# Shaping a minibinder for an LVIVD repeat protein

An isoleucine on an accessible strand marks this site on the LVIVD repeat-containing protein from Cytophagales, offering both a backbone to pair with and a hydrophobic side chain to cover. A 73-residue minibinder meets it and its surroundings with strands, loops and a helix.

Target: MKHLFPPLCLRRFLSPLLLLAVFGCEINRESDPDRTFQGLRPVYATYEEIRTIQTLGPQPLKNPGKIYVKGSYLFINEPGKGIHIVDNSDPATPKKLAFVSVPANVDMAVKENVLYVDNAVDLVALDITDPRKVTVLKRIKDAYPYPSYPQQRGVQFECANPEKGVVVRWETAQLTNPKCYR

Starting binder: MTREEKLEKLLDRAAAAVKKLAEEDGLNLKAVKYRNGPRPFLPFYFIDDDNVEELQAEIDEDGDLVPREEDER

In silico complex, binder last:
């Protein structure tokens, strides 16, 4: 200490850095157990609900996503909801055949008479030999990563709990002492 | 026909159908807001190159049906 040439200037800067360690404001913030923040909260579907696949009658197009063309058929995704099956042998008079309800569905592929779909965290193979009577051939559970995080970055969120079901969306909420951040 | 001509024909037929269905349903294709979300890998993702009877498409911001390339993953 005796050897510091007006080292009080440097030590004074370090002393203001101790005032910057009045990061105590942030430390005080950390000691506040009931702080609330705007963030995101998961919304769940139960595994039973989300794994229910149904063949419905024709439905209107609302927000078409991916379209898969195979021969004279069209497969039109409604993101999060399922797939329209359309007979397009005459494109002047396309015929909706069915709507296959597949919760959380966003993609598909077709090989022969099999429609492959994502169904939340599962991969499902559907027999479409009769498009009005679609049946499940096989389900591969947990084929995809559990959706533990919102798509937005730089947000606080309520940590997802896989025991409550599958996260199907995230909603704005006031969070008390949130433990998750992306 | 060439492969490109077959694909154009598939796209044109699909576009006509999508336009017709949208008209019947009262859907404005320019208002479609499809966002690319997370895309699961489908292990059986298959395009039959030998027959040229398959195409992936989506609706663009102008309401037109356009081919969809495979995503880089």
């Amino acid at each position: 200490m005796k050897h510091l040439f007006p080292p009080l200037c440097l030590r004074r800067f370090l002393s203001p850095l101790l005032l910057l360690a009045v990061f105590g404001c942030e430390i005080n913030r950390e000691s506040d157990p009931d702080r609330t923040f705007q963030g995101l909260r998961p919304v769940y579907a139960t595994y039973e609900e989300i794994r229910t696949i149904q063949t419905l009658g024709p439905q209107p197009l609302k927000n078409p996503g991916k379209i898969y063309v195979k021969g004279s058929y069209l497969f039109i995704n409604e993101p999060g909801k399922g797939i329209h099956i359309v007979d397009n042998s005459d494109p002047a008079t396309p015929k909706k055949l069915a709507f296959v309800s597949v919760p959380a569905n966003v993609d598909m592929a077709v090989k022969e008479n099999v429609l492959y779909v994502d169904n939340a965290v599962d991969l499902v193979a559907l027999d479409i030999t009769d498009p009005r009577k679609v049946t499940v051939l096989k389900r591969i559970k947990d084929a995809y990563p559990y959706p533990s995080y919102p798509q937005q970055r730089g947000v606080q969120f309520e940590c997802a709990n896989p025991e409550k079901g599958v996260v199907v969306r995230w909603e704005t909420a006031q969070l008390t002492n949130p433990k998750c951040y992306r | 026909m060439t492969r490109e001509e077959k694909l154009e024909k598939l796209l044109d037929r699909a576009a006509a159908a999508v336009k017709k269905l949208a008209e019947e349903d009262g859907l404005n294709l320019k208002a479609v807001k499809y966002r690319n979300g997370p895309r699961p890998f489908l292990p059986f993702y298959f395009i039959d190159d030998d027959n040229v009877e398959e195409l992936q498409a989506e609706i663009d911001e102008d309401g037109d049906l356009v081919p969809r390339e495979e995503d880089e993953r």

All structures here are models, and all effects on binding are computed estimates that no experiment has checked. Each variant is compared with its parent, the best design so far. Residues belong to the binder unless marked as the target's.

## D25E+A57E

Q: What does D25E+A57E do to the starting design?

A: It is predicted to destabilize the complex severely, leaving no reliable pose. Helix residue D25 forms a salt bridge with target K96 and hydrogen-bonds to the backbone of target L61, while strand residue A57 pairs with target I67. Glutamate may overreach at 25 or crowd the strand at 57.

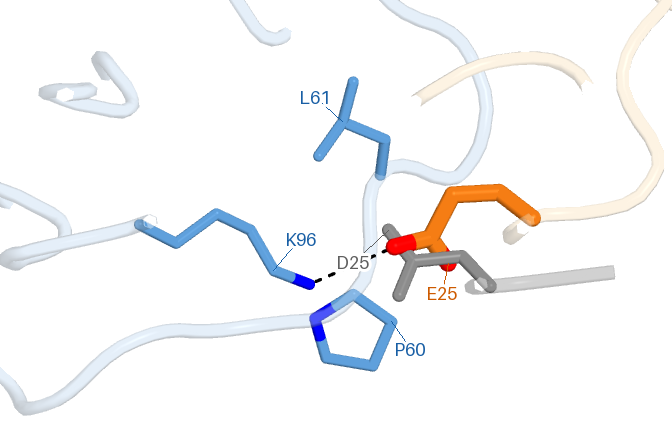
D25E beside target P60, L61 and K96, with the old side chain gray, the new one orange and target residues blue. Only one of the repeated predictions is pictured each time, with dashes for its possible hydrogen bonds; the description keeps to bonds found in a majority of the models.

## P38H+P40W

Q: How does replacing loop prolines through P38H+P40W fare?

A: The variant ranks far worse and cannot be placed with confidence. P38 only grazes target V106, and P40 target D107 and Y144. The prolines may matter for loop shape, or the larger rings may not fit.

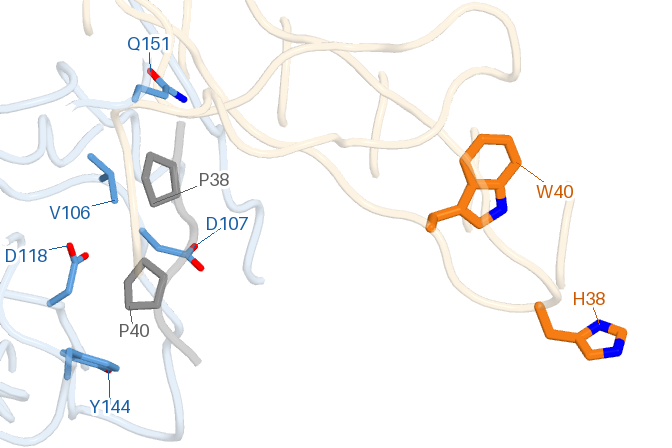
P38H+P40W laid onto the parent's pose, near target V106, D107 and Y144.

## P43V+R68Q

Q: What follows from the loop mutations P43V+R68Q?

A: They are computed to be highly unfavorable, and the pose becomes uncertain. P43 brushes target Y144 and R68 brushes target K66, contacts too faint to explain the loss.

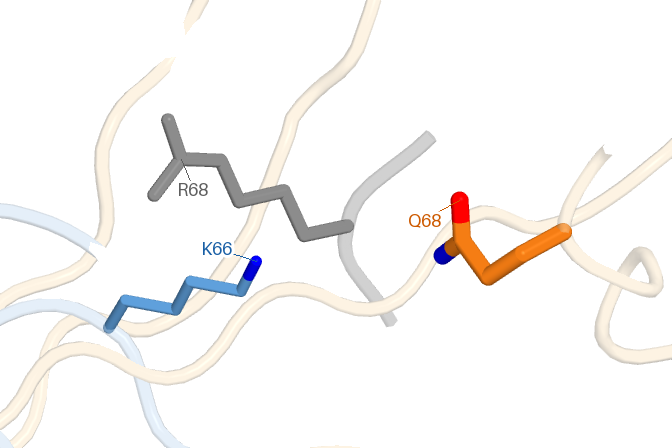
R68Q laid onto the parent's pose, beside target K66.

## A16L+L27H

Q: What is the effect of A16L+L27H?

A: The pair is predicted to diminish binding sharply, and no dependable pose emerges. Helix residue A16 has no lasting target contact, whereas loop residue L27 nestles against target L61, K62 and P64. A polar histidine may suit that patch poorly, though A16L could contribute.

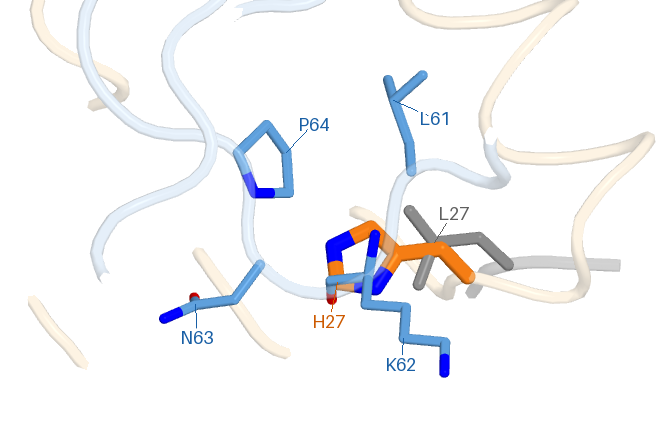
L27H with target L61, K62, N63 and P64.

## A17N+Q56R

Q: How does A17N+Q56R, spanning helix and strand, compare with the parent?

A: It ranks far worse. N17 hydrogen-bonds to target N88, which A17 only rested against, but R56 loses the glutamine's hold on target K66 and Y68. The binder shifts, and E53 no longer pairs with target G71. Repulsion between arginine and the target lysine is one possible cause.

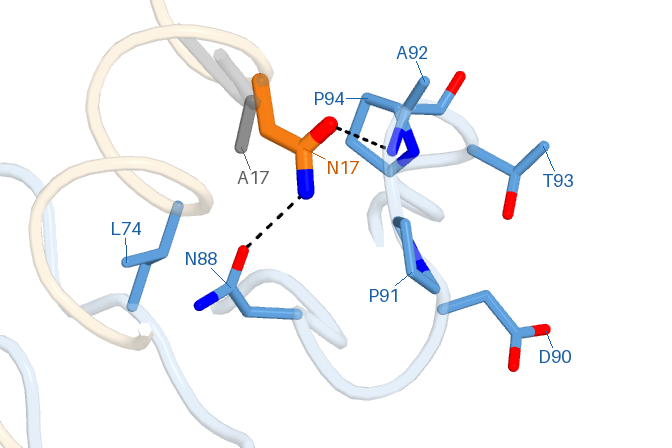
A17N among target L74, N88, P91 and P94.

## L42R+L55Y

Q: What happens when leucines give way in L42R+L55Y?

A: The change is predicted to be very damaging. Loop residue 42 leaves target D107 and M108 for target G65. Strand residue 55 loses its packing and backbone pairing with target V69, and neighboring E53 and Q56 lose hydrogen bonds, suggesting that the strand peels away.

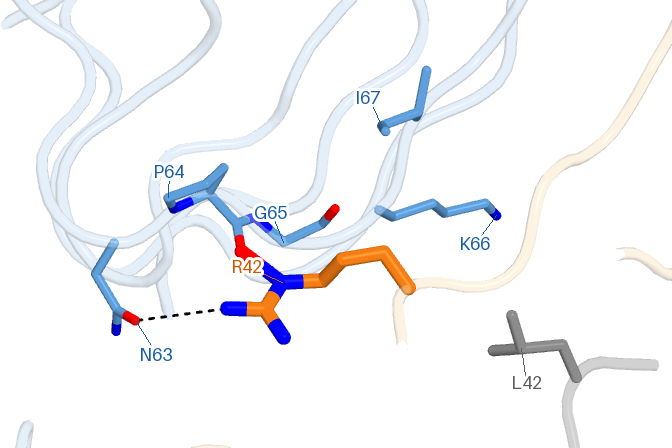
L42R near target P64, G65 and K66, with the parent laid onto the new pose.

## A17G+G37P

Q: Where does A17G+G37P rank?

A: It ranks better and becomes the parent. G17 only skims target N88 and P94, where A17 packed, and R13 loses a hydrogen bond to target N88. However, helix residues V18 and L21 gain contact with target I67 and L61, respectively. In the loop, P37 reaches target V106, which glycine did not. A resettled helix, a stiffer loop or both may account for the gain.

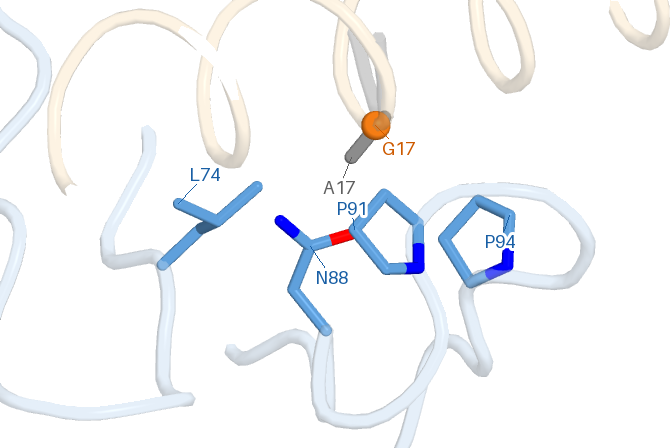
A17G with target L74, N88, P91 and P94.

## G17S+L21E

Q: What do the helix mutations G17S+L21E do?

A: They are predicted to destabilize the complex greatly, leaving its arrangement unresolved. L21 lies against target L61, V86, P94 and K96, a largely nonpolar surface where burying glutamate is probably costly. Serine also adds bulk where G17 approaches target N88.

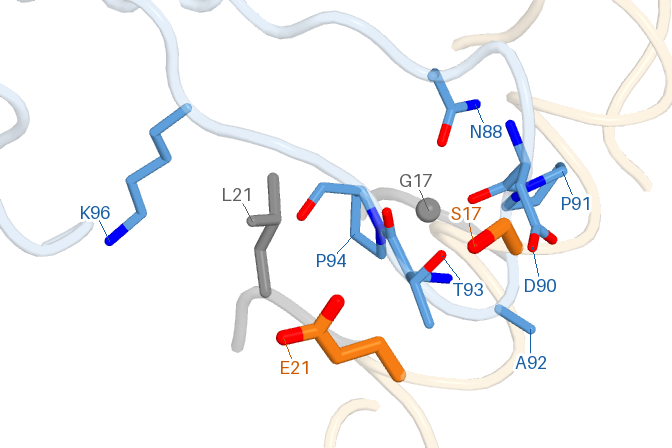
G17S+L21E laid onto the parent's pose, near target N88, P94 and K96.

## L42M+L65I

Q: How do the hydrophobic swaps L42M+L65I fare?

A: They are predicted to be tolerated, without advantage, so the parent stays. M42 settles against target D107, M108 and Y116 through D118, whereas this parent's L42 makes only glancing contacts. Strand residue I65 keeps leucine's contact with target I67. R68 gains a salt bridge to target D107, but Q56 releases target K66, perhaps offsetting the gains.

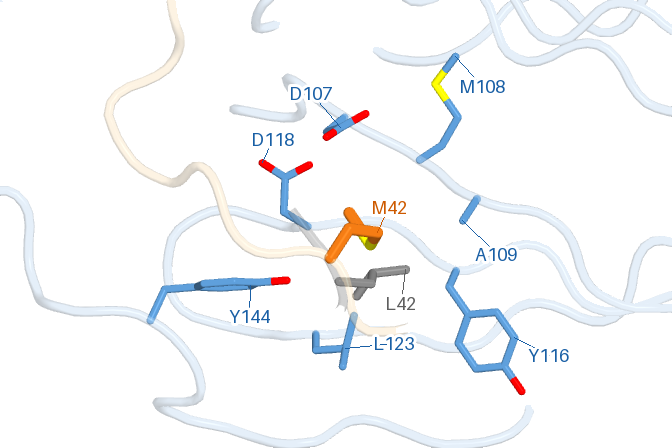
L42M amid target D107, M108, Y116 and D118.

## K20Q+F44Y

Q: What comes of K20Q+F44Y?

A: The variant ranks about level and is not kept. On the helix, Q20 leans on target P94 as lysine did, so the charge seems dispensable. In the loop, Y44 gives up phenylalanine's contact with target Y116 at no evident net cost.

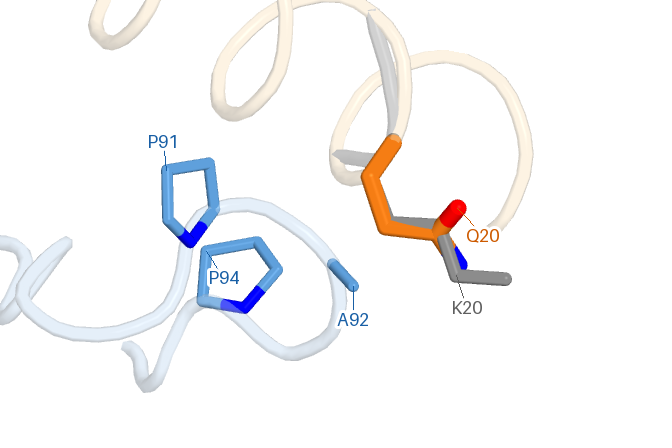
K20Q beside target P91, A92 and P94.

## F46Y+L55M

Q: How does F46Y+L55M affect the design?

A: It is predicted to boost binding, and both mutations carry forward. Loop residue 46 has no stable target contact before or after. M55 retains backbone pairing with target V69 but loses leucine's packing there, and I59 leaves target P64. These contacts do not explain the improvement.

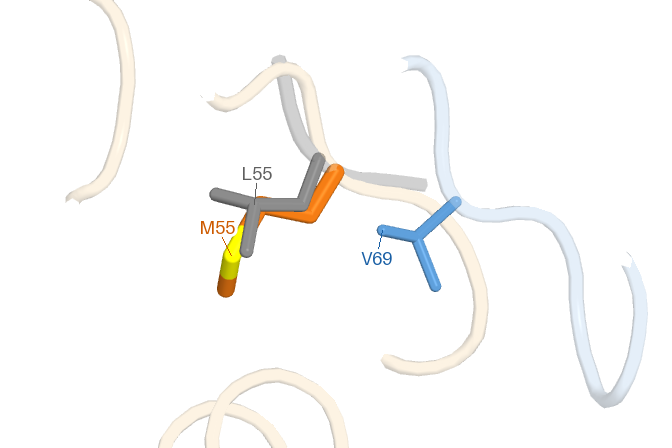
L55M next to target V69.

## Y34L+L42M

Q: What results from the loop mutations Y34L+L42M?

A: They are computed to be unfavorable. Y34 covers target G65 and P79 and hydrogen-bonds to the backbone of target V106, all of which leucine forfeits. L42 spans target D107 through A109 and V117, while M42 keeps only the last. Since L42M was tolerated earlier, losing tyrosine is the likelier cause, although the parent differed.

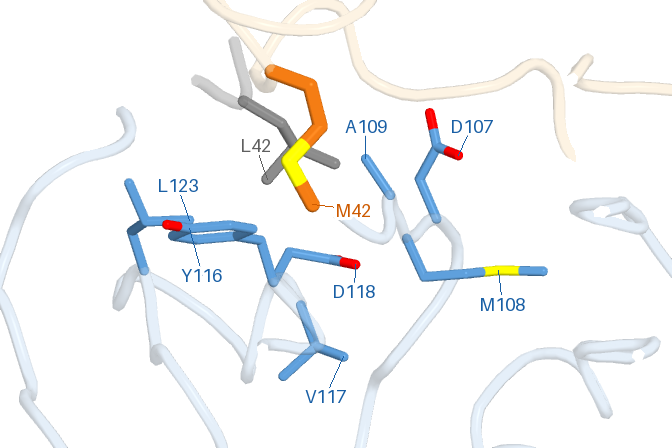
L42M with target D107, M108, A109 and V117.

## F44L+M55V

Q: Where does F44L+M55V stand against the parent?

A: It ranks worse. V55 keeps the backbone pairing and restores packing with target V69, but L44 loses the ring's contacts with target K111 and Y116. L42 and P43 also shed contacts, so phenylalanine may help seat the loop.

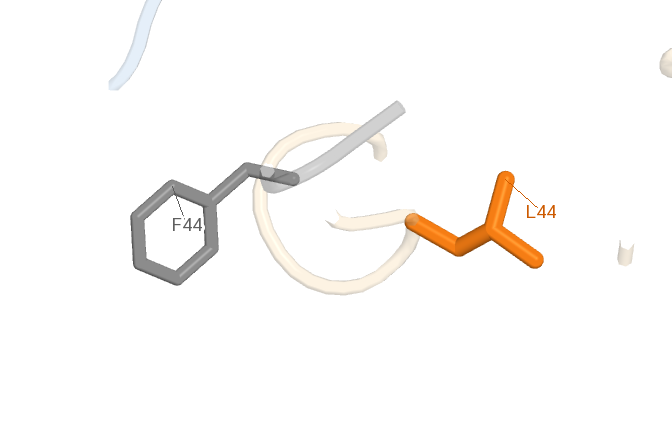
F44L with the parent laid onto the new pose and no target residue near enough to draw.

## Y45Q+E58D

Q: What does Y45Q+E58D change?

A: The pair is computed to be roughly neutral and is left behind. Loop residue Q45 turns tyrosine's light touch on target D107 into a hydrogen bond. Strand residue 58 remains peripheral, grazing target K66 instead of G65. An added hydrogen bond need not improve a design.

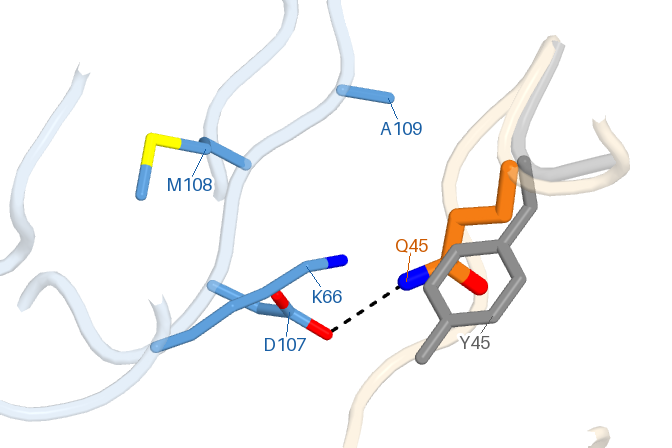
Y45Q near target K66, D107, M108 and A109.

## L10M+A16I

Q: How does the helix pair L10M+A16I perform?

A: It is predicted to diminish binding. M10 preserves the contact with target V69, and I16 presses on target P91, which alanine hardly reached. Yet L42 loses target A109 and V117, and P43 loses target Y116. Extra bulk on the helix may shift the binder at the loop's expense.

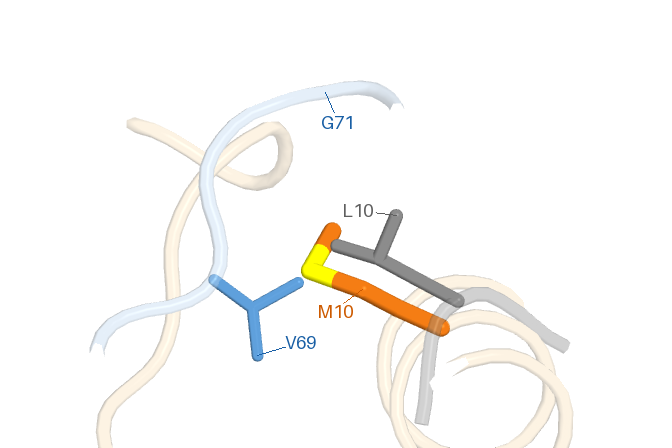
L10M beside target V69 and G71.

## What this target wants from a binder

The best design carries A17G+G37P+F46Y+L55M. It ranks far better than the start and has a confidently predicted interface.

Final binder: MTREEKLEKLLDRAAAGVKKLAEEDGLNLKAVKYRNPPRPFLPFYYIDDDNVEEMQAEIDEDGDLVPREEDER

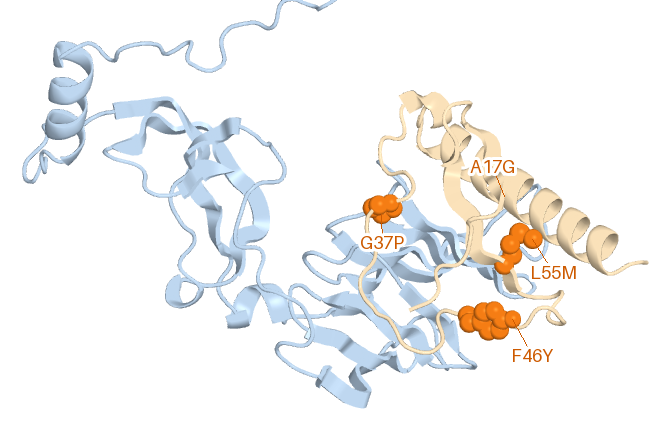
The final complex, with the target pale blue, the binder pale orange and side chains that differ from the start as orange spheres.

The predictions favor backbone pairing of E53, M55 and A57 with target G71, V69 and I67, respectively. Polar side chains support it, with acidic E54 meeting target Y68 and K70, and neutral Q56 meeting target K66. Hydrophobic V18, I59 and L65 cover target I67.

Along the helix and just beyond, the favored design has small residues at 16 and 17, leucines at 21 and 27, and aspartate at 25 facing target K96. In the long loop, it has tyrosine at 34, prolines at 37, 38, 40 and 43, a hydrophobic residue at 42 and an aromatic ring at 44.

The models argue against new charges at 21, 42, 56 and 57, against replacing the original loop prolines, and against trading the rings at 34 and 44 for leucine. Because the mutations came in pairs, each single-position preference remains an inference.